# Designing a minibinder against a bacterial NadR/Ttd14 AAA domain-containing protein

## The starting design

The target sequence is: MPLKQGRRCMQKIVLTGGPCAGKSTVLQALKQRYGNKVMVVPEAATMLMGSGFPMPGRDLPWSPAWQECLQKAICSLQCALEDACMLAARENGAEILVCDRGLLDGAAYTEGGLPAFQEKFGLDTAAAHARYARIVHLESVAVCAPHLYGTASNQVRFESVEEAAALDAKTRAAWQGHPAWQQVSGAGGMDRVVENVFRLVDAMLAKPVKRPVQGFPIPTLRAA

The 63-residue starting binder is: MSKYRKLSNEEWKELFDEEMAELAEFERENPGAGDLSDYNPAYADLLDFQFARFMARALFAGR

This is the structural model for those sequences.
């Protein structure tokens, strides 16, 4: 017997992109414009790093084995966190759940990209894609306007525009196979980016999904 | 030839300490910014930059 559903079906989307993509500006704009209709899933990596996960420099030397442990933990937490946030969103009547990065973002930091990431962490790509109605890639300033990278008003910035652009490309490669992947151009500045995201969200709200986006079990490596 | 190299354990500690100091300063200026029930996009952006810096060192260090 299926569990009783909330009042309406939820659409879950990923907001992604490399560093300096304007993701924080877009998320602020979404919260201000849509109120309770939009709920945000926070980034799983920061929850782990802030909650006592062992860290290089503090607790142990960096190693490839440690990085794999962190990525495995992120993948597991991401799925559980998204599922818990879906329950909260339904209880509160939200219509769109926006993930501040998603399950496949870790492939941008994996040697060998998405195929290696999937192999290492036992991820089925089709199952991972089915978690999300849409992937929204914000084009990084490092790609569309590299001369504006690292402005003085933002004191936290990536080491080089080249590294930021490379991470944008790796993030795009991680997600581009999703059937509803789209890029929001950074050209025309942040006002245009925000407007384009608003158009996308407005269209989604005008056509609510009757069936819920399926949550999948936490990806795990099967016992040998 | 890449201008990036593998970090020593001491350099990893310096990076970690620098990033924690940046977080502490932000939290001092913005009390409650880390509360997940009150999602703060500016705090999330800082953490996203810090995560990218931290993880990219290993990725780019042999290039």

All structures and outcomes here are computed predictions, not laboratory measurements.

The binder's first helix lays W12 and F16 against a target loop spanning M55 to W62. Its second helix runs from P41, beside target S24 and Q28, past the charged D48 to F51 and M55, which rest on largely hydrophobic target surface. Each design mutates the best one so far, called the template.

## R57D

R57D gives a worse predicted binder. In the second helix, R57 only grazes target E159; with aspartate, the binder cannot be placed confidently. A negative charge may be unwelcome beside that glutamate.

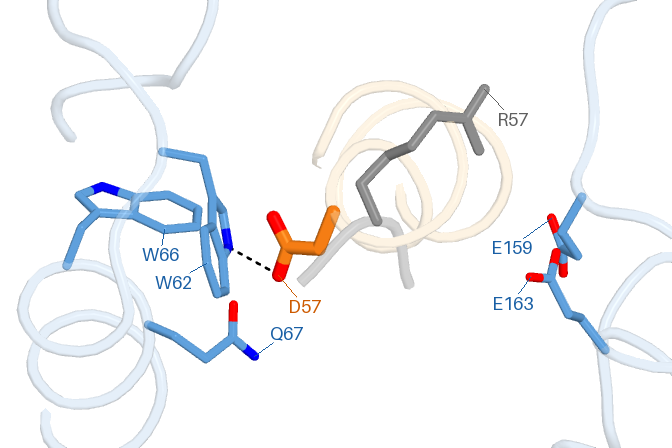
R57D near target W62, E159 and E163, with the old side chain gray, the new one orange and target residues blue. Each close-up shows one of several predicted models, with close polar atoms joined by dashes; some don't hold up in repeat predictions, and the text doesn't count them.

## A58N

Our model suggests that A58N enhances recognition of the target, so it enters the template. Both residues touch target W62, but the pose shifts: binder W12 leaves target P56 and W62 and joins binder K3 and L7 against target F158. The local contact does not explain the gain.

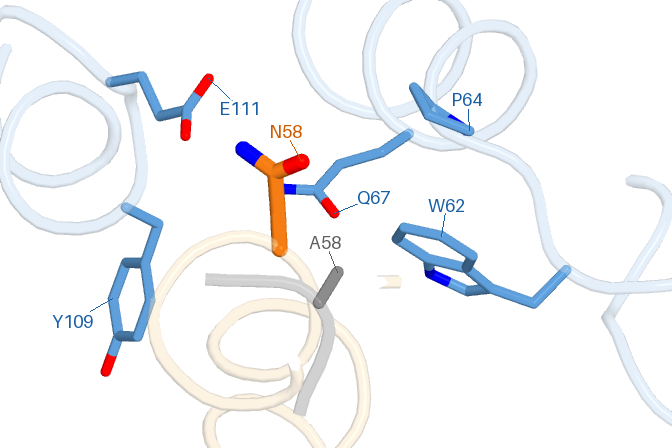
A58N with target W62, Q67 and Y109.

## A56L

Against the target, A56L is predicted to perform worse than the template. The alanine sits against target Y109, whereas leucine yields no reliable pose, perhaps because its bulk is harder to accommodate.

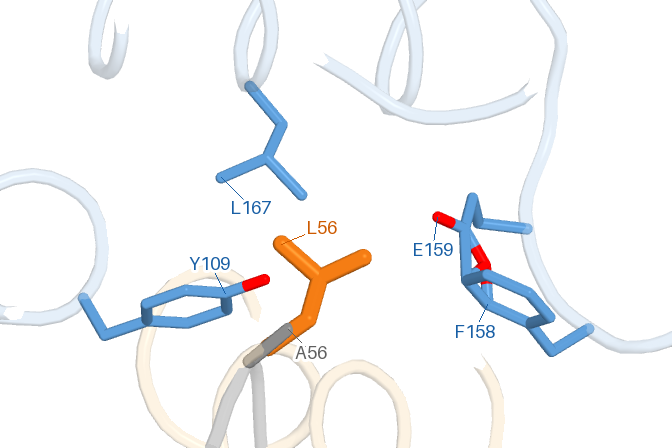
A56L with target Y109, F158 and L167.

## D48F

The D48F binder is likely looser than the template. D48 forms salt bridges with target K23 and R101, despite the nearby E43. Phenylalanine cannot pair with these charges, and no convincing complex emerges.

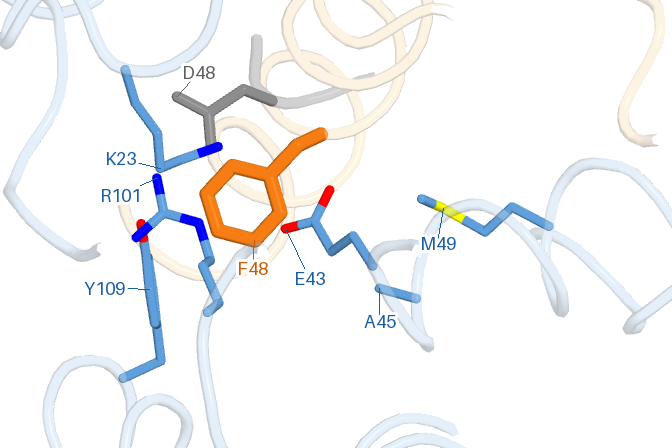
D48F with target K23, E43 and R101.

## P41S

Under P41S, interaction is predicted to be disfavoured. Proline, early in the second helix, nestles against target S24 and Q28; with serine, the pose is uncertain. A small polar side chain may offer too little packing surface.

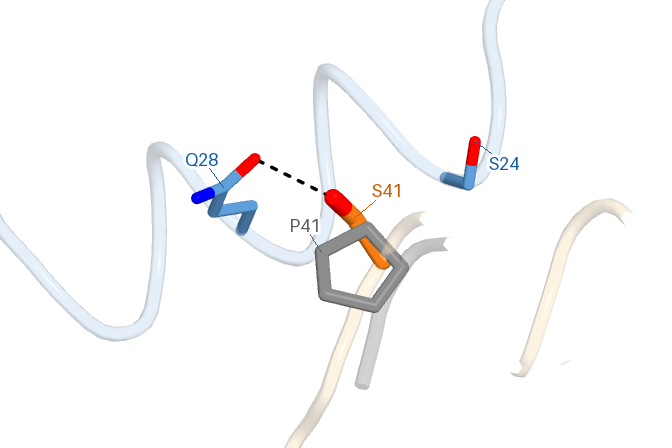
P41S with target S24 and Q28.

## R53S, R57K, N58E and R63L

R53S, R57K, N58E and R63L together give a far worse predicted binder. In the template, R53 lies on target F158, R57 and N58 meet target W62, and R63 brushes it. The variant has no dependable pose, and no single mutation can be blamed.

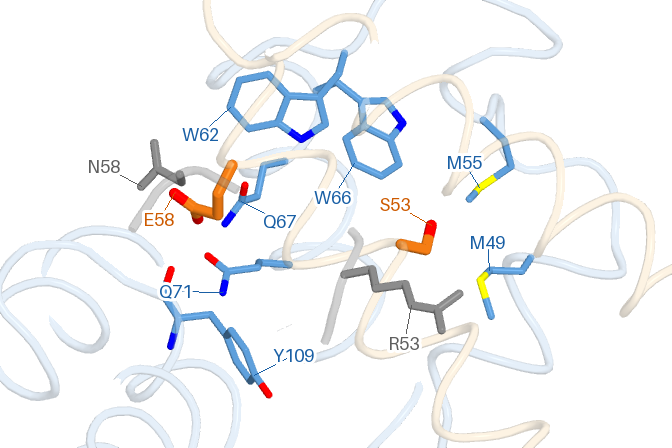
N58E and R53S, laid onto the earlier pose, with target M55, W62 and Q67.

## L36P, D38N, Y39P and F49A

Our model suggests that L36P, D38N, Y39P and F49A jointly improve recognition, and all are kept. In the connecting loop, position 36 releases target P42, position 39 releases target L27 and K31, and position 38 remains unengaged. Position 49 trades target Q155 for V156.

The pose shifts, returning binder W12 to target P56 and W62. Prolines may stiffen the loop helpfully, but the individual effects cannot be separated.

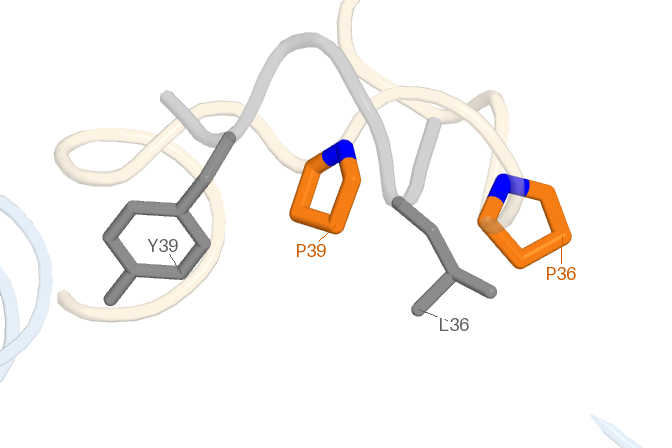
Y39P and L36P, with the old binder laid onto the new pose and no target residue close enough to draw.

## S37W

The S37W variant is predicted to outperform the template and replaces it. Serine has no stable contact, while tryptophan covers target P42, L81 and C85 and gains a backbone hydrogen bond to target K31. Burying this hydrophobic patch plausibly anchors the loop, even though binder D48 loses its bridge to target K23.

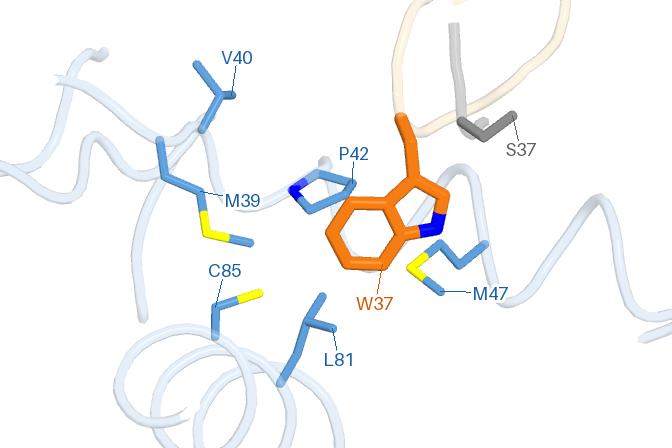
S37W, with the old binder laid onto the new pose, beside target P42, L81 and C85.

## P41F

With P41F, binding is likely looser. Phenylalanine keeps target S24 and adds a backbone hydrogen bond there, but gives up target Q28. Binder D45 and L46 also leave target V156, suggesting that the large ring disturbs the seating of the helix.

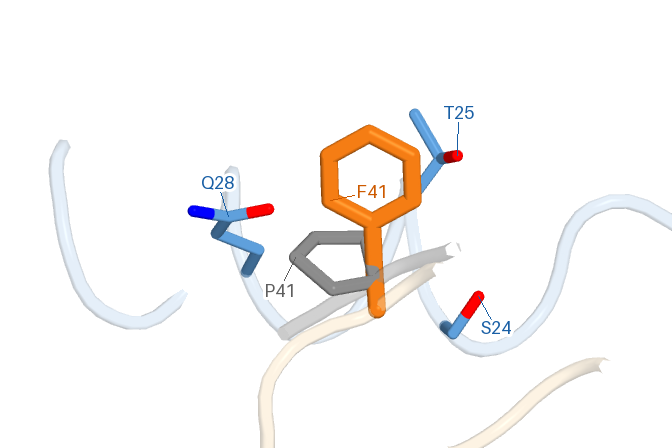
P41F with target S24, T25 and Q28.

## Y4R, W37R, A56L and F60E

Under Y4R, W37R, A56L and F60E, interaction is expected to be disfavoured. R4 adds salt bridges to target E159 and E163, and L56 retains target Y109 and L167. However, R37 abandons the hydrophobic patch, and E60 exchanges packing on target E163, A166 and L167 for a bridge to K170. The lost packing may outweigh the new charge pairs.

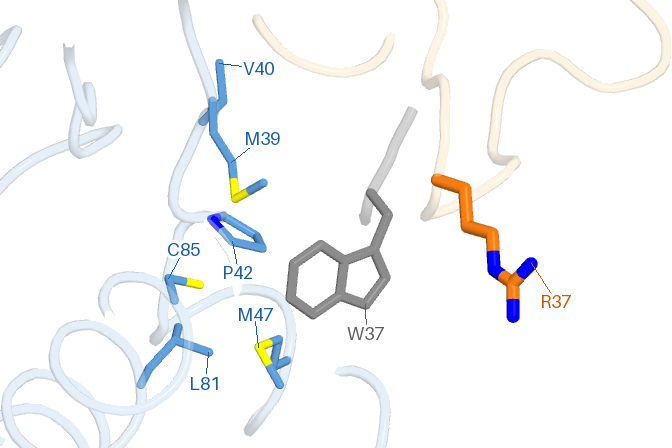
W37R with target P42, L81 and C85.

## D48H and L59I

D48H with L59I gives a worse predicted binder. Histidine hydrogen-bonds to target E43 and R101 but forfeits the R101 salt bridge. In the binder's tail, isoleucine keeps target E111 and loses Y109. The result fits a preference for an acid at 48, although either mutation could be responsible.

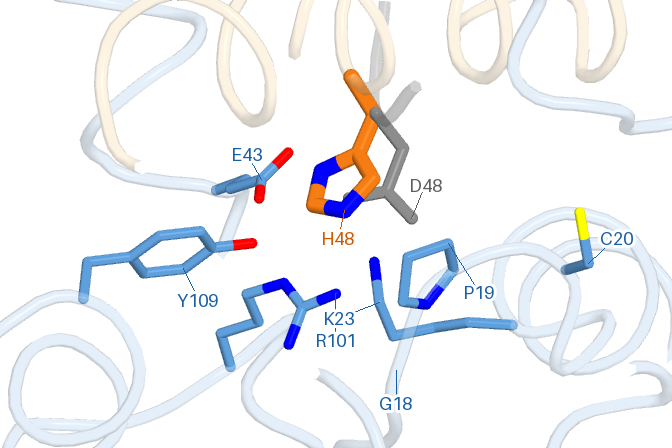
D48H with target K23, E43 and R101.

## L46F

Our model suggests that L46F leaves recognition about the same, so the template stands. This second-helix side chain moves from target V156 to R157. Elsewhere, binder F60 gains target K170 while binder R53 loses its bridge to target E159; such changes may roughly cancel.

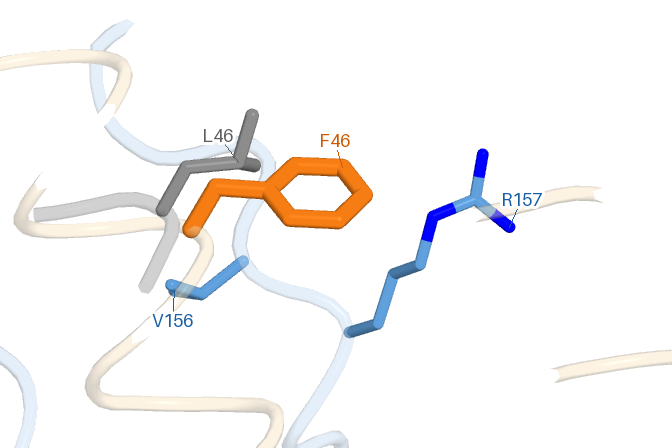
L46F with target V156 and R157.

## P41V and L59Q

The variant combining P41V and L59Q is predicted to do better and becomes the template. Valine holds target S24 and Q28 and adds T25. Glutamine only skims target Y109 and E111, where leucine rested firmly. Binder F60 moves onto target Y109 and K170, and binder D48 regains target K23. Valine may offer a useful size between serine and phenylalanine, but neither mutation is tested alone.

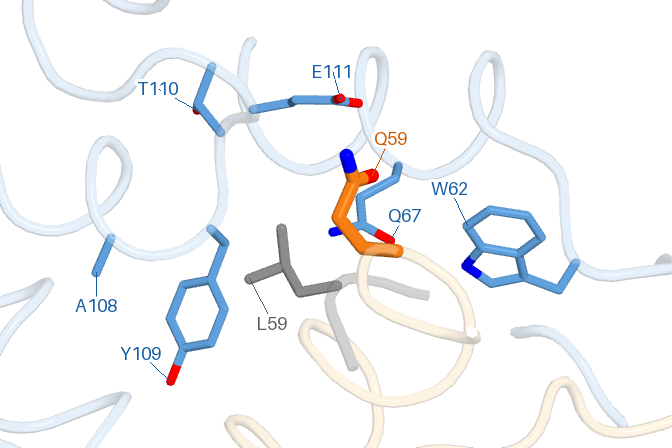
L59Q with target W62, Q67, Y109 and E111.

## N58A

The N58A binder is likely looser. Alanine still touches target W62, but binder M55 loses its backbone hydrogen bond to target Q67, and binder A56 leaves target Y109. Asparagine is thus preferred in two different templates, perhaps because it helps position the end of the helix.

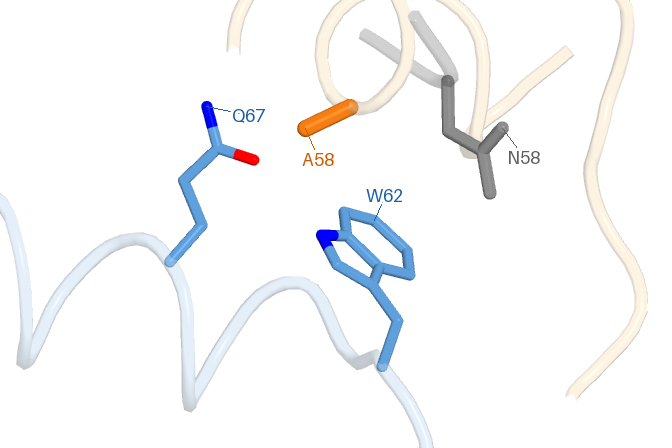
N58A with target W62 and Q67.

## N9Y

Under N9Y, interaction is predicted to suffer. In the first helix, asparagine touches target P61, and tyrosine extends that contact to G57 and L60. Yet binder L47, D48 and M55 lose target T46, K23 and L70, respectively. Extra contact at the edge may come at the expense of the central helix.

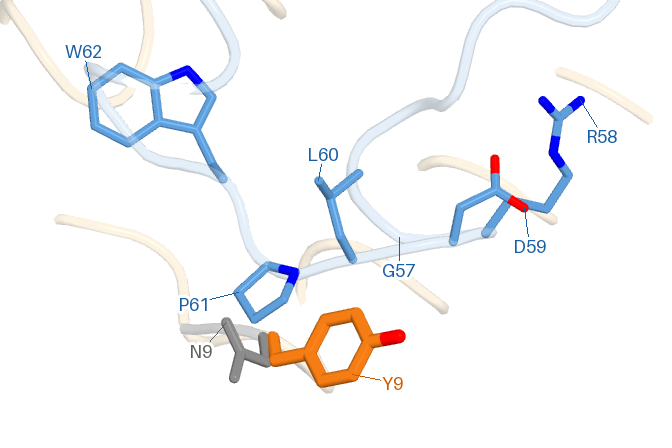
N9Y with target G57, L60 and P61.

## Y4R

Y4R alone gives a better predicted binder and is kept. Near the N-terminus, tyrosine lies against target F158, E159 and E163. Arginine gives up F158 but forms salt bridges with both glutamates, a plausible source of the gain. Binder W12 also gains a hydrogen bond to the backbone of target P56. The earlier combination containing Y4R may have masked its benefit.

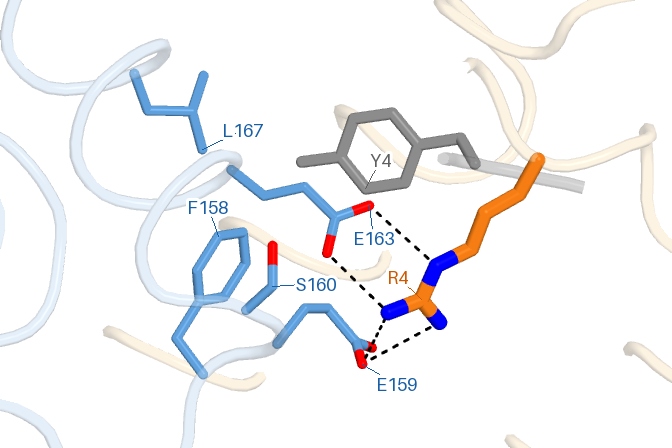
Y4R with target F158, E159 and E163.

## W12L and F16M

Our model suggests that W12L with F16M greatly hinders recognition. L12 keeps target W62 but loses both packing and the hydrogen bond at target P56. M16 keeps target M55 but releases G57 and R58. The smaller side chains probably cover this loop poorly, though their separate costs are unknown.

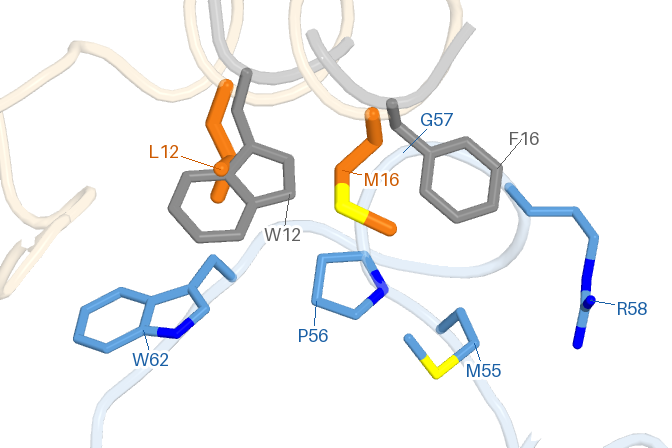
F16M and W12L with target M55, P56, G57, R58 and W62.

## The final design

The best design carries Y4R, L36P, S37W, D38N, Y39P, P41V, F49A, A58N and L59Q. Its modelled interface is confident, and it is predicted to bind far better than the starting design.

Its sequence is: MSKRRKLSNEEWKELFDEEMAELAEFERENPGAGDPWNPNVAYADLLDAQFARFMARNQFAGR

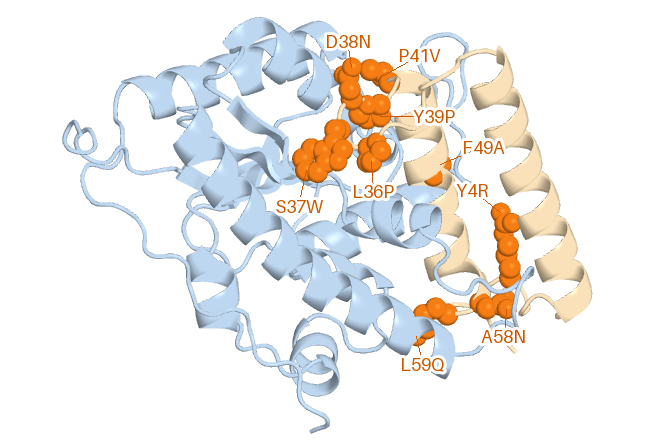
The final complex, with the target pale blue, the binder pale orange and side chains that differ from the start as orange spheres.

## What this target wants

The predictions favor aromatic anchors: binder W12 and F16 on the target's M55 to W62 loop, and binder W37 on target P42, L81 and C85. Binder F51 and M55 supply central hydrophobic packing, though neither is varied here.

They also favor matched charges, with arginine at binder position 4 facing target E159 and E163, and aspartate at 48 facing target K23 and R101. Position 58 prefers asparagine to alanine, and position 41 appears to suit a compact nonpolar residue, such as valine alongside Q59.

The predictions argue against shrinking the first helix's aromatic pair, removing the acid at 48, placing aspartate at 57 or serine at 41, and adding bulk with Y9, F41 or L56. An added contact is worth judging by what it costs the rest of the interface.